Editing a minibinder against a HEAT repeat protein

The target is a HEAT repeat domain-containing protein from Mycobacteriales.

Target sequence: MSPPPEWIAAHAALSSDIKKAGKRSRLPFRTMNDLTRTSERYPALIPMLIDWVRNVEEYSGLTDHRDLANFRSGLYRALTTIDAMGTEAVPLLMEQYYLNPPLPEVNSYAIGNALRYLAVPSDYEQMARLGADRSLGSGRVAILEWLVKQGLPEGLQIVVDQIDDPSVRALGIKYIRQYRPLPSGLRPIIEQYVDDPDSEVRKQARATLKKLSTAN

Starting binder sequence: MESIDIRELFEIFEEKFDEVRKDNGKKADPLANYMSSIFDAWGEGNFEEARKILRKFEKLLEEEE

A model of the two together, with the target as the first chain:
């Protein structure tokens, strides 16, 4: 079973750039899969990966929307590394939520995972806007976790406001439980979900209510 | 023939991701990562690695039962 010729060509072009960009630093990486499987550092590759994200349609030659989305997901995963923290990769990844046409949900989910790892406190305003943007659906769910972890009441309130959206409800309720200290005023809000038709929502609501009880 | 298989496989992943994310967000990350890794390894000609990851993906799907 072999891939379509255009998929092979896209990966050959990217592999060539990976090897070229890593040569001066003597990096051993030859392919995208090498980058997404390693725990090693590759700061020399970050500018090339950013350039690829910006120009993926041109550089890959791919035209199918799903092929492009899947190719982008590899790039997003390769940028989920400490070497990309605080770089222009962060605002670039934020822009990927607003591609036209939008990415399929499974691929936009990878954006949120990357941003959860890469964003720093100075990105708070932009992350807050993403967390509040309901048009992003479940693709933004990891942003909500990041907002809770900043420990600011404003971030917690954004997440609380989002749990009436089913696409982020279960995980949003889970992430709220991570906030310290939990405001007692959340109890009546979370109680609304103990009988939710979704069993995972019910599970997370009960766990968060338990935490609220022991914290008080 | 083989070029058709990648797009059929993507459709299966997309449908399965929608099901998994509704039930348990914990499994959405590994599912999306396996999908991405299979496609990259396959496009890079590393068919043995792609098959290895595909077996992990199939095992994850069995655990959803």
């Amino acid at each position: 079973m072999s891939p379509p010729p255009e998929w092979i060509a896209a990966h050959a072009a990217l592999s060539s750039d990976i090897k070229k960009a890593g040569k001066r630093s003597r990096l051993p990486f030859r392919t995208m899969n090498d980058l997404t499987r390693t725990s090693e550092r590759y700061p020399a590759l970050i500018p090339m990966l950013i350039d690829w994200v910006r120009n993926v349609e041109e550089y890959s030659g791919l035209t199918d929307h799903r092929d492009l989305a899947n190719f982008r997901s590899g790039l997003y995963r390769a940028l989920t590394t400490i070497d990309a923290m605080g770089t222009e990769a962060v605002p670039l990844l934020m822009e990927q939520y607003y591609l036209n046409p939008p990415l399929p949900e499974v691929n936009s989910y990878a954006i949120g995972n990357a941003l959860r790892y890469l964003a720093v406190p100075s990105d708070y305003e932009q992350m807050a806007r993403l967390g509040a943007d309901r048009s992003l659906g479940s693709g933004r769910v990891a942003i909500l976790e990041w907002l809770v972890k900043q420990g600011l009441p404003e971030g917690l309130q954004i997440v609380v406001d989002q749990i009436d959206d089913p696409s982020v409800r279960a995980l949003g309720i889970k992430y709220i439980r991570q906030y310290r200290p939990l405001p007692s005023g959340l109890r009546p809000i979370i109680e609304q979900y103990v009988d939710d038709p979704d069993s995972e929502v019910r599970k997370q609501a009960r766990a968060t209510l338990k935490k609220l009880s022991t914290a008080n | 023939m083989e070029s058709i298989d990648i797009r059929e496989l993507f459709e299966i992943f997309e449908e399965k991701f929608d099901e998994v994310r509704k039930d348990n967000g914990k499994k959405a990350d590994p599912l999306a990562n396996y999908m991405s890794s299979i496609f990259d390894a396959w496009g890079e000609g590393n068919f043995e690695e792609a098959r290895k990851i595909l077996r992990k993906f199939e095992k994850l799907l069995e655990e959803e039962e």

All structures and binding changes here are computed predictions, unconfirmed by measurement.

1. Q: In the starting binder, our first baseline, E44 on helix 2 packs against target H11 and T31 and hydrogen-bonds to T31 and the backbone of M32 and N33. Does E44R improve binding, or is it a liability? A: It's a major predicted liability, with no reliable bound pose. Arginine probably cannot replace a carboxylate that accepts hydrogen bonds from the backbone.

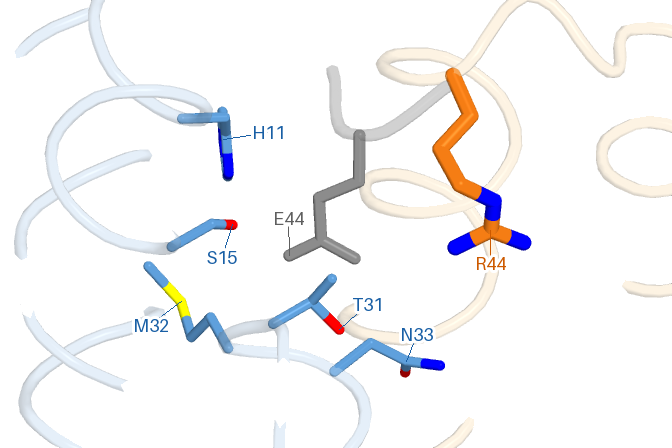
Binder E44R near target H11, T31, M32 and N33, with the old side chain gray, the new one orange and target residues blue. Here and below, any dashes link polar atoms that lie close in one sampled model; a bond that most other predictions lack is treated as absent in the text.

2. Q: Binder E14 forms a salt bridge with target R66, A28 rests on target Y109, and E44 holds the T31–N33 stretch. Suppose E14L, A28L and E44K were present. Would this become a poorer binder? A: Yes, a far poorer one in the prediction, and its placement is uncertain. Another positive charge at 44 is a plausible cause, though the other edits may contribute.

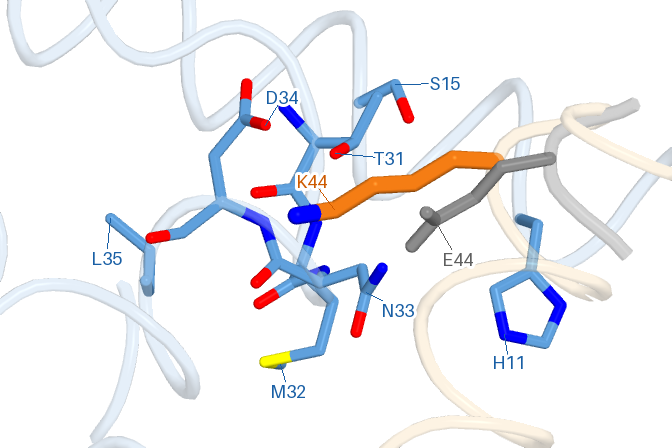
E44K, overlaid on the earlier design's pose, near target H11 and T31–L35.

3. Q: On helix 2, binder G25 grazes target Y109 and L171, while D29 hydrogen-bonds to Y109 and N113 and pairs with R116. Would G25H with D29F disrupt binding? A: No, predicted binding is greatly enhanced, and this becomes the baseline. H25 meets target A170 and hydrogen-bonds to D198, while F29 lies against Y109, N113, V141 and A142. Covering this partly nonpolar surface may outweigh the lost polar bonds, but neither edit can be credited alone.

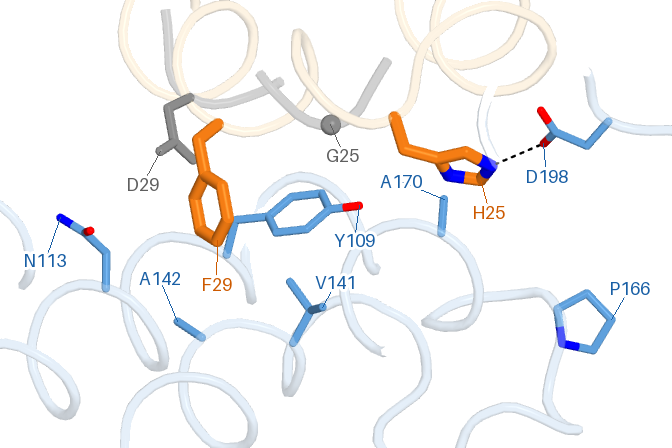
G25H and D29F among target Y109, N113, V141, A142, A170 and D198.

4. Q: Binder I6, on helix 1, touches target P4 and W7, and E44 still holds T31–N33. Is I6Q with E44R an improvement or a regression? A: A large predicted regression, without a dependable pose. E44R did similar harm alone, so we learn little about I6Q.

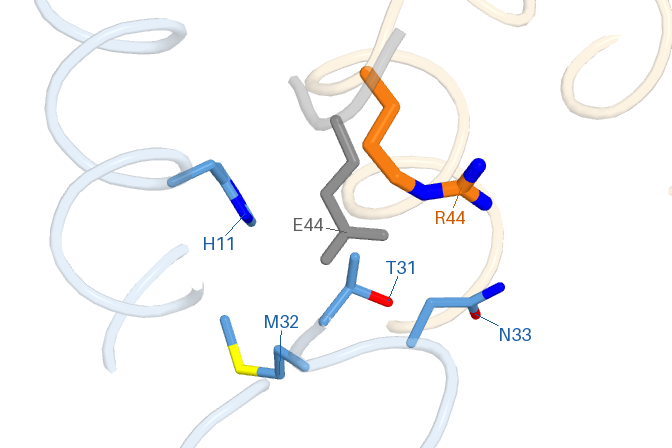
E44R beside target H11, T31, M32 and N33.

5. Q: Binder E11, on helix 1, forms a salt bridge with target R66. Is the binder worse after E11D? A: No, it is predicted to bind about the same, and the baseline stays. The shorter acid still reaches R66, suggesting that either length serves.

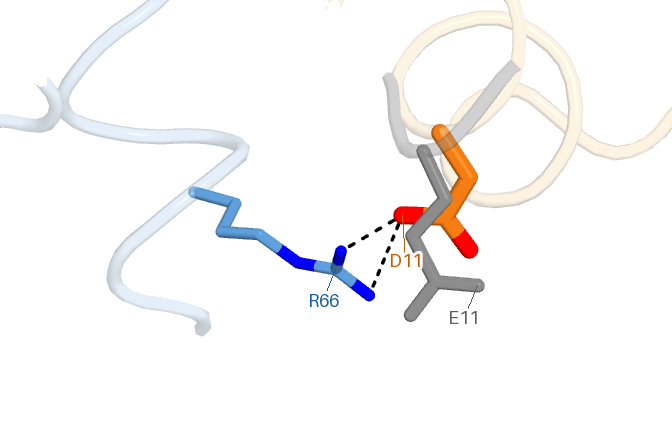
E11D beside target R66.

6. Q: Binder S36, on helix 2, packs against and hydrogen-bonds to target R77. If S36Q were made, would the binder lose grip? A: Yes, its modelled grip loosens sharply. Q36 touches target S73 and R77 but lacks the hydrogen bond. Glutamine may be too large for this close approach.

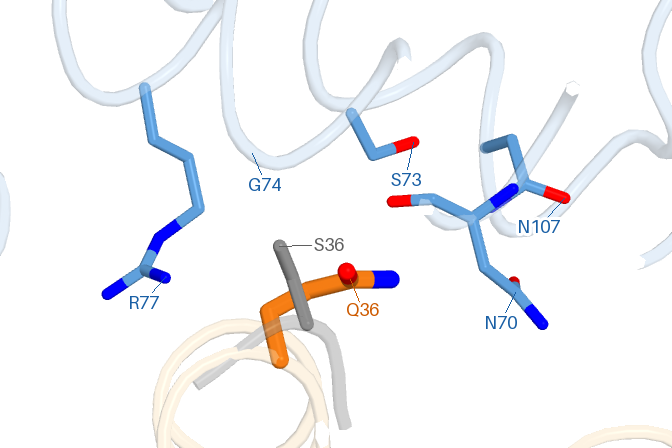
S36Q near target N70, S73, G74 and R77.

7. Q: Binder F39, on helix 2, packs against target W7 and N70, and E44 bonds to T31–N33. Does F39S with E44T improve binding, or is it a liability? A: It's a serious predicted liability. S39 keeps W7 but loses N70, and T44 touches H11 and T31 without any of glutamate's hydrogen bonds. Either loss could be responsible.

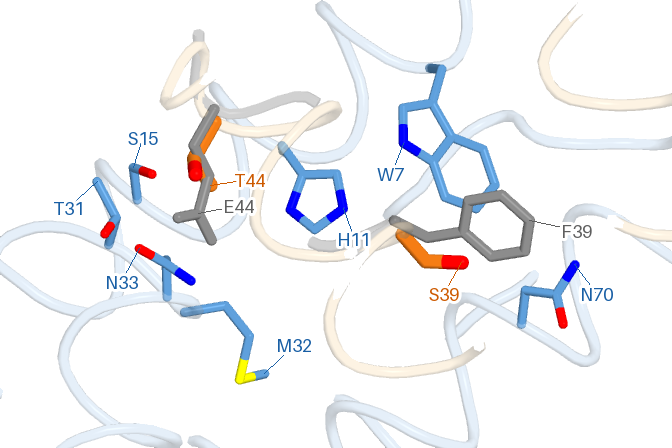
F39S and E44T near target W7, H11, T31–N33 and N70.

8. Q: Binder D5 sits in a loop and makes no lasting target contact. Suppose D5E were present. Would this become a poorer binder? A: No, a better one by prediction, and it becomes the baseline. E5 makes no lasting contact either. Elsewhere, binder F17, R21 and F29 gain contacts while S36 loses target R77, but these shifts offer no clear explanation.

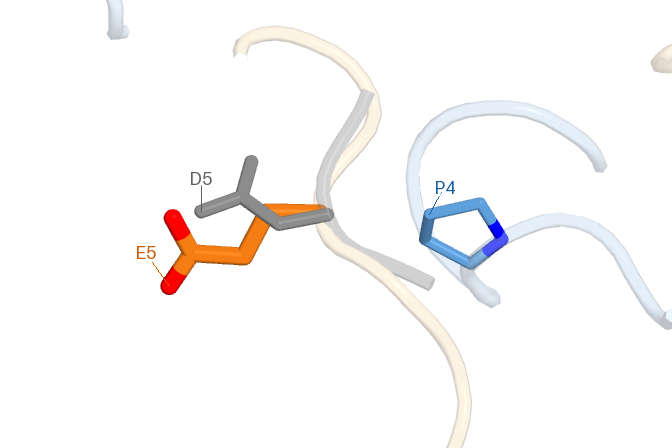
D5E near target P4.

9. Q: Binder R21 contacts target E105, Y109 and S138. Binder W42 covers target M1–P4 and W7, and F47, on helix 3, touches P3. Would R21V, W42A and F47M together disrupt binding? A: No, they enhance computed binding, and all three join the baseline. V21 rests on Y109, A42 keeps only W7, and M47 meets M1 and P3. Binder I6 and R7 also gain contacts near the target's N-terminus, which may settle better against less bulk, though no edit is isolated.

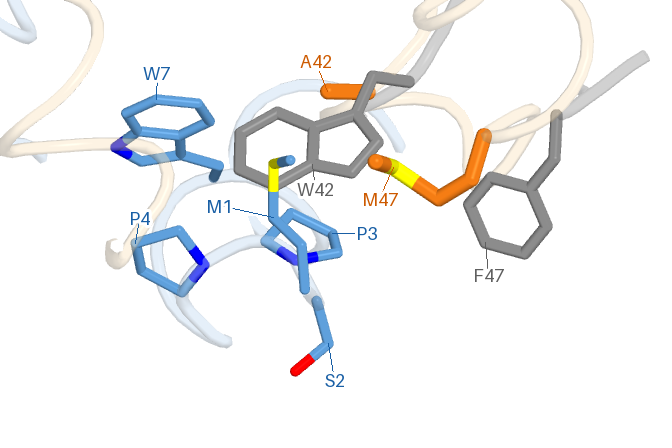
W42A and F47M beside target M1–P4 and W7.

10. Q: Binder R7, on helix 1, touches target P4 and forms salt bridges with E6 and D67. Is R7Y an improvement or a regression? A: A steep predicted regression. Y7 touches P4 and hydrogen-bonds to D67, but both salt bridges vanish, and binder I6 and F10 leave target W7. This acidic patch seems to need a positive partner.

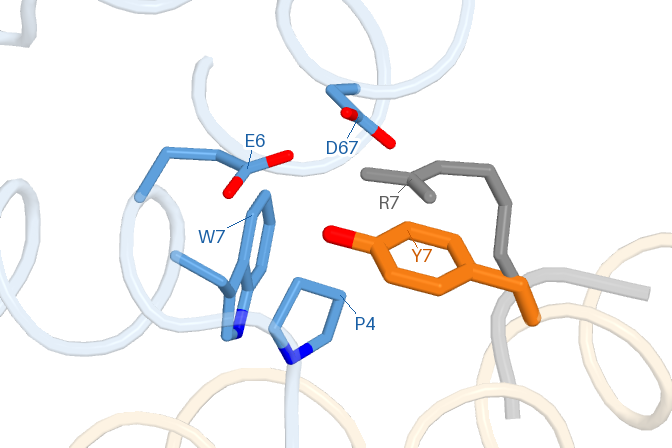
R7Y among target P4, E6, W7 and D67.

11. Q: Binder D23, on helix 1, only brushes target D198. Is the binder worse after D23T? A: No, predicted binding is about the same, so the baseline stands. T23 is just as peripheral, which probably explains why removing the charge matters little.

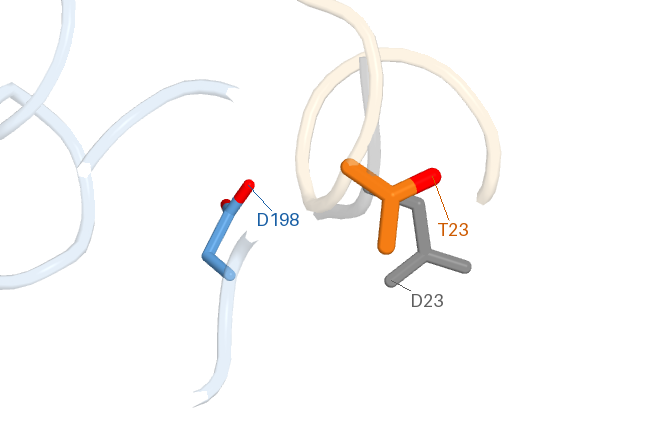
D23T near target D198.

12. Q: Binder F10 packs against target W7 and N70, while D40 hydrogen-bonds to target H11 and touches M32. With F10L and D40N, would the binder lose grip? A: No, its modelled grip holds level, and neither edit is kept. L10 retains only W7, while N40 keeps both partners and adds a hydrogen bond to target N33. Both edits may be mild, or they may offset each other.

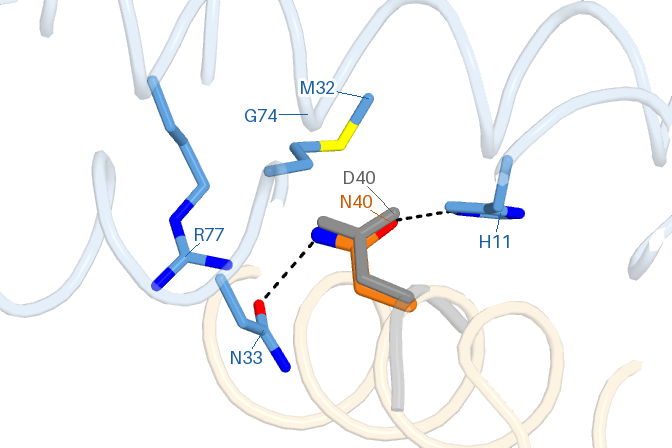
D40N near target H11, M32, N33, G74 and R77.

13. Q: Binder A50, on helix 3, has no persistent target contact. Does A50Y improve binding, or is it a liability? A: Neither; it is predicted to be neutral and is not kept. Y50 just grazes target M1, probably too lightly to help.

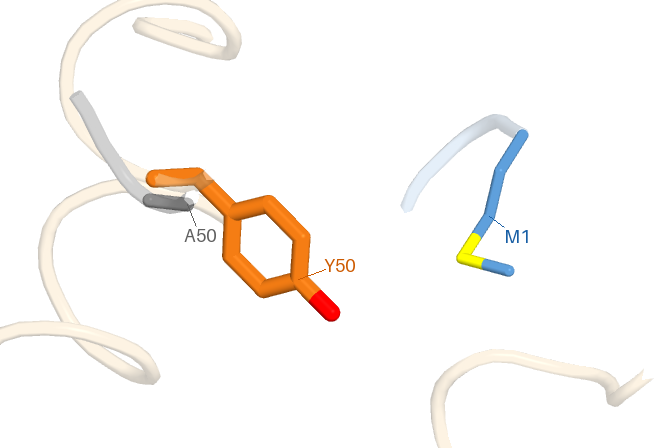
A50Y near target M1.

14. Q: Binder F10 touches target W7 and N70, and F29 spans target Y109, N113, R116, V141 and A142. Suppose F10L and F29K were present. Would this become a poorer binder? A: No, about as good in the prediction, and the baseline remains. L10 keeps only W7 and K29 only N113. The contacts don't explain this tolerance, which suggests that the ring at 29 is dispensable here.

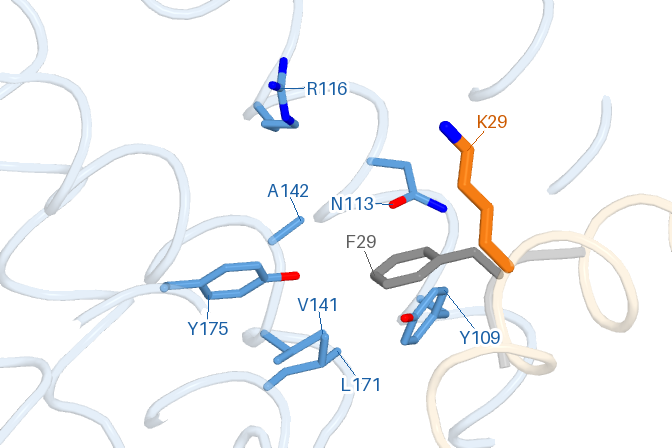
F29K near target Y109, N113, R116, V141 and A142.

15. Q: Binder I6 packs against target M1 and W7. Would I6W disrupt binding? A: Yes, predicted binding is badly disrupted. W6 adds target P3, P4 and a hydrogen bond to D67, but binder R7 loses P4 and F10 loses W7. The large ring probably displaces its neighbours, so extra contacts need not mean a better fit.

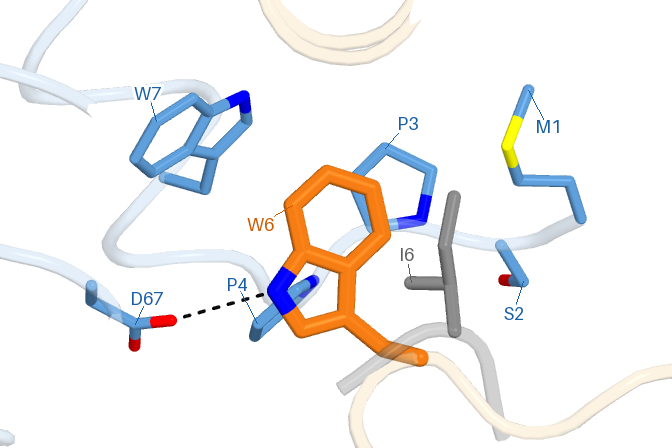
I6W among target M1–P4, W7 and D67.

16. Q: Binder F39 now nestles among target W7, H11, D67, N70 and F71, while G43 skims W7, I8 and H11. Is F39Q with G43Y an improvement or a regression? A: A large predicted regression, with no trustworthy pose. Losing the ring at 39 or crowding the target at 43 could each explain it.

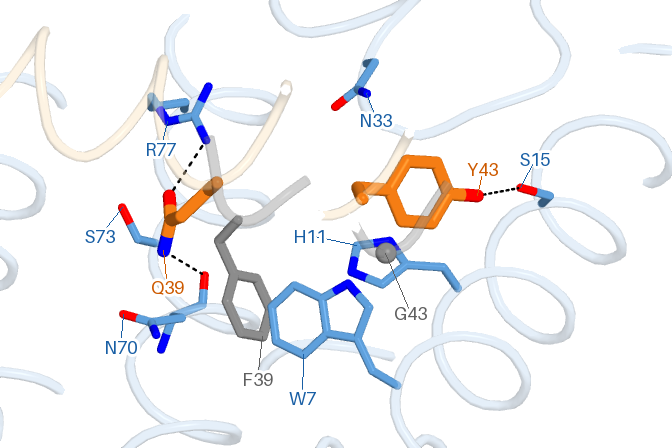
F39Q and G43Y near target W7, H11, N70 and R77.

17. Q: Binder K26, on helix 2, lies near the like-charged target K203. Is the binder worse after K26E? A: No, it is expected to bind about the same, and the edit is not kept. E26 touches target L171 and pairs with K174, but a salt bridge that is probably exposed to water may be worth little.

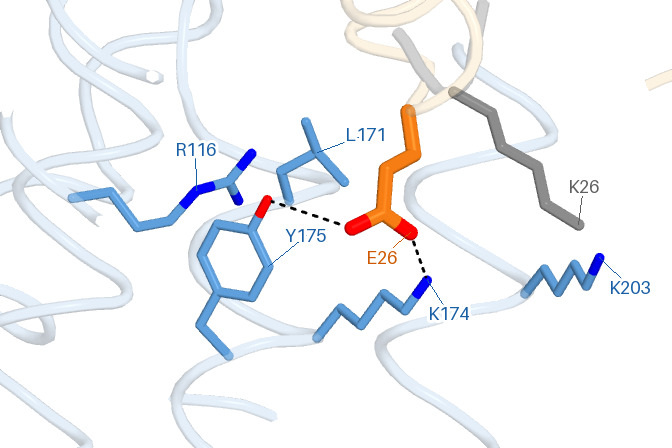
K26E near target L171, K174 and K203.

18. Q: Binder F29 covers the target's Y109 patch, and F39 sits among target W7, H11, D67, N70 and F71. With F29H and F39Y, would the binder lose grip? A: No, its predicted grip stays the same, as does the baseline. H29 touches only target N113, while Y39 keeps all of phenylalanine's partners and hydrogen-bonds to the D67 backbone. This fits a tolerant position 29 and a site at 39 that accepts either ring.

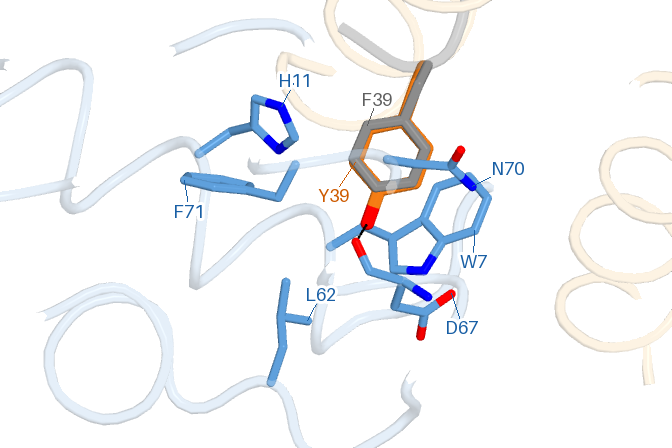
F39Y among target W7, H11, D67, N70 and F71.

The best design is the baseline from step 9, carrying D5E, R21V, G25H, D29F, W42A and F47M. It is predicted to bind far better than the start, with a confidently modelled interface.

Final binder sequence: MESIEIRELFEIFEEKFDEVVKDNHKKAFPLANYMSSIFDAAGEGNMEEARKILRKFEKLLEEEE

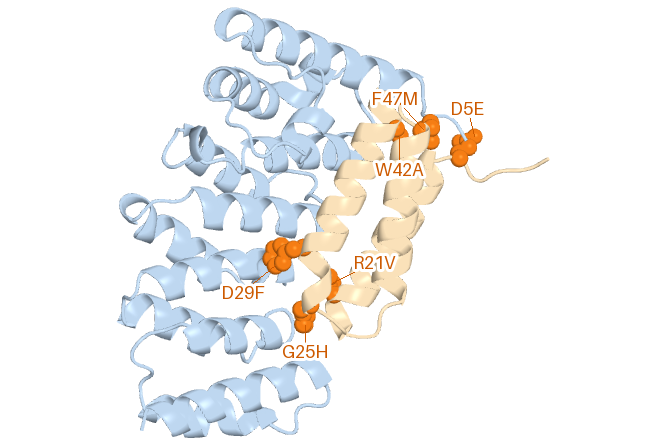
The final complex, with the target pale blue, the binder pale orange and side chains that differ from the start as orange spheres.

What does this target want? The predictions favor glutamate at binder position 44 for target T31–N33, arginine at 7 for target E6 and D67, a compact hydrophobic residue at 6 beside target W7, and a small serine at 36 beside target R77. They also favor an aromatic ring at 39, although that position never changes alone. Throughout the final model, further support comes from binder acids at 11 and 14 facing target R66, and from F17, V21, A28 and F29 around target Y109.

The predicted gains come from H25 with F29, from the trio V21, A42 and M47, and, without clear cause, from E5. Positions 10, 23, 26, 29, 40 and 50 appear to tolerate the replacements tried. The predictions argue against a positive charge at 44, losing the charge at 7, and added bulk at 6, 36 and possibly 43.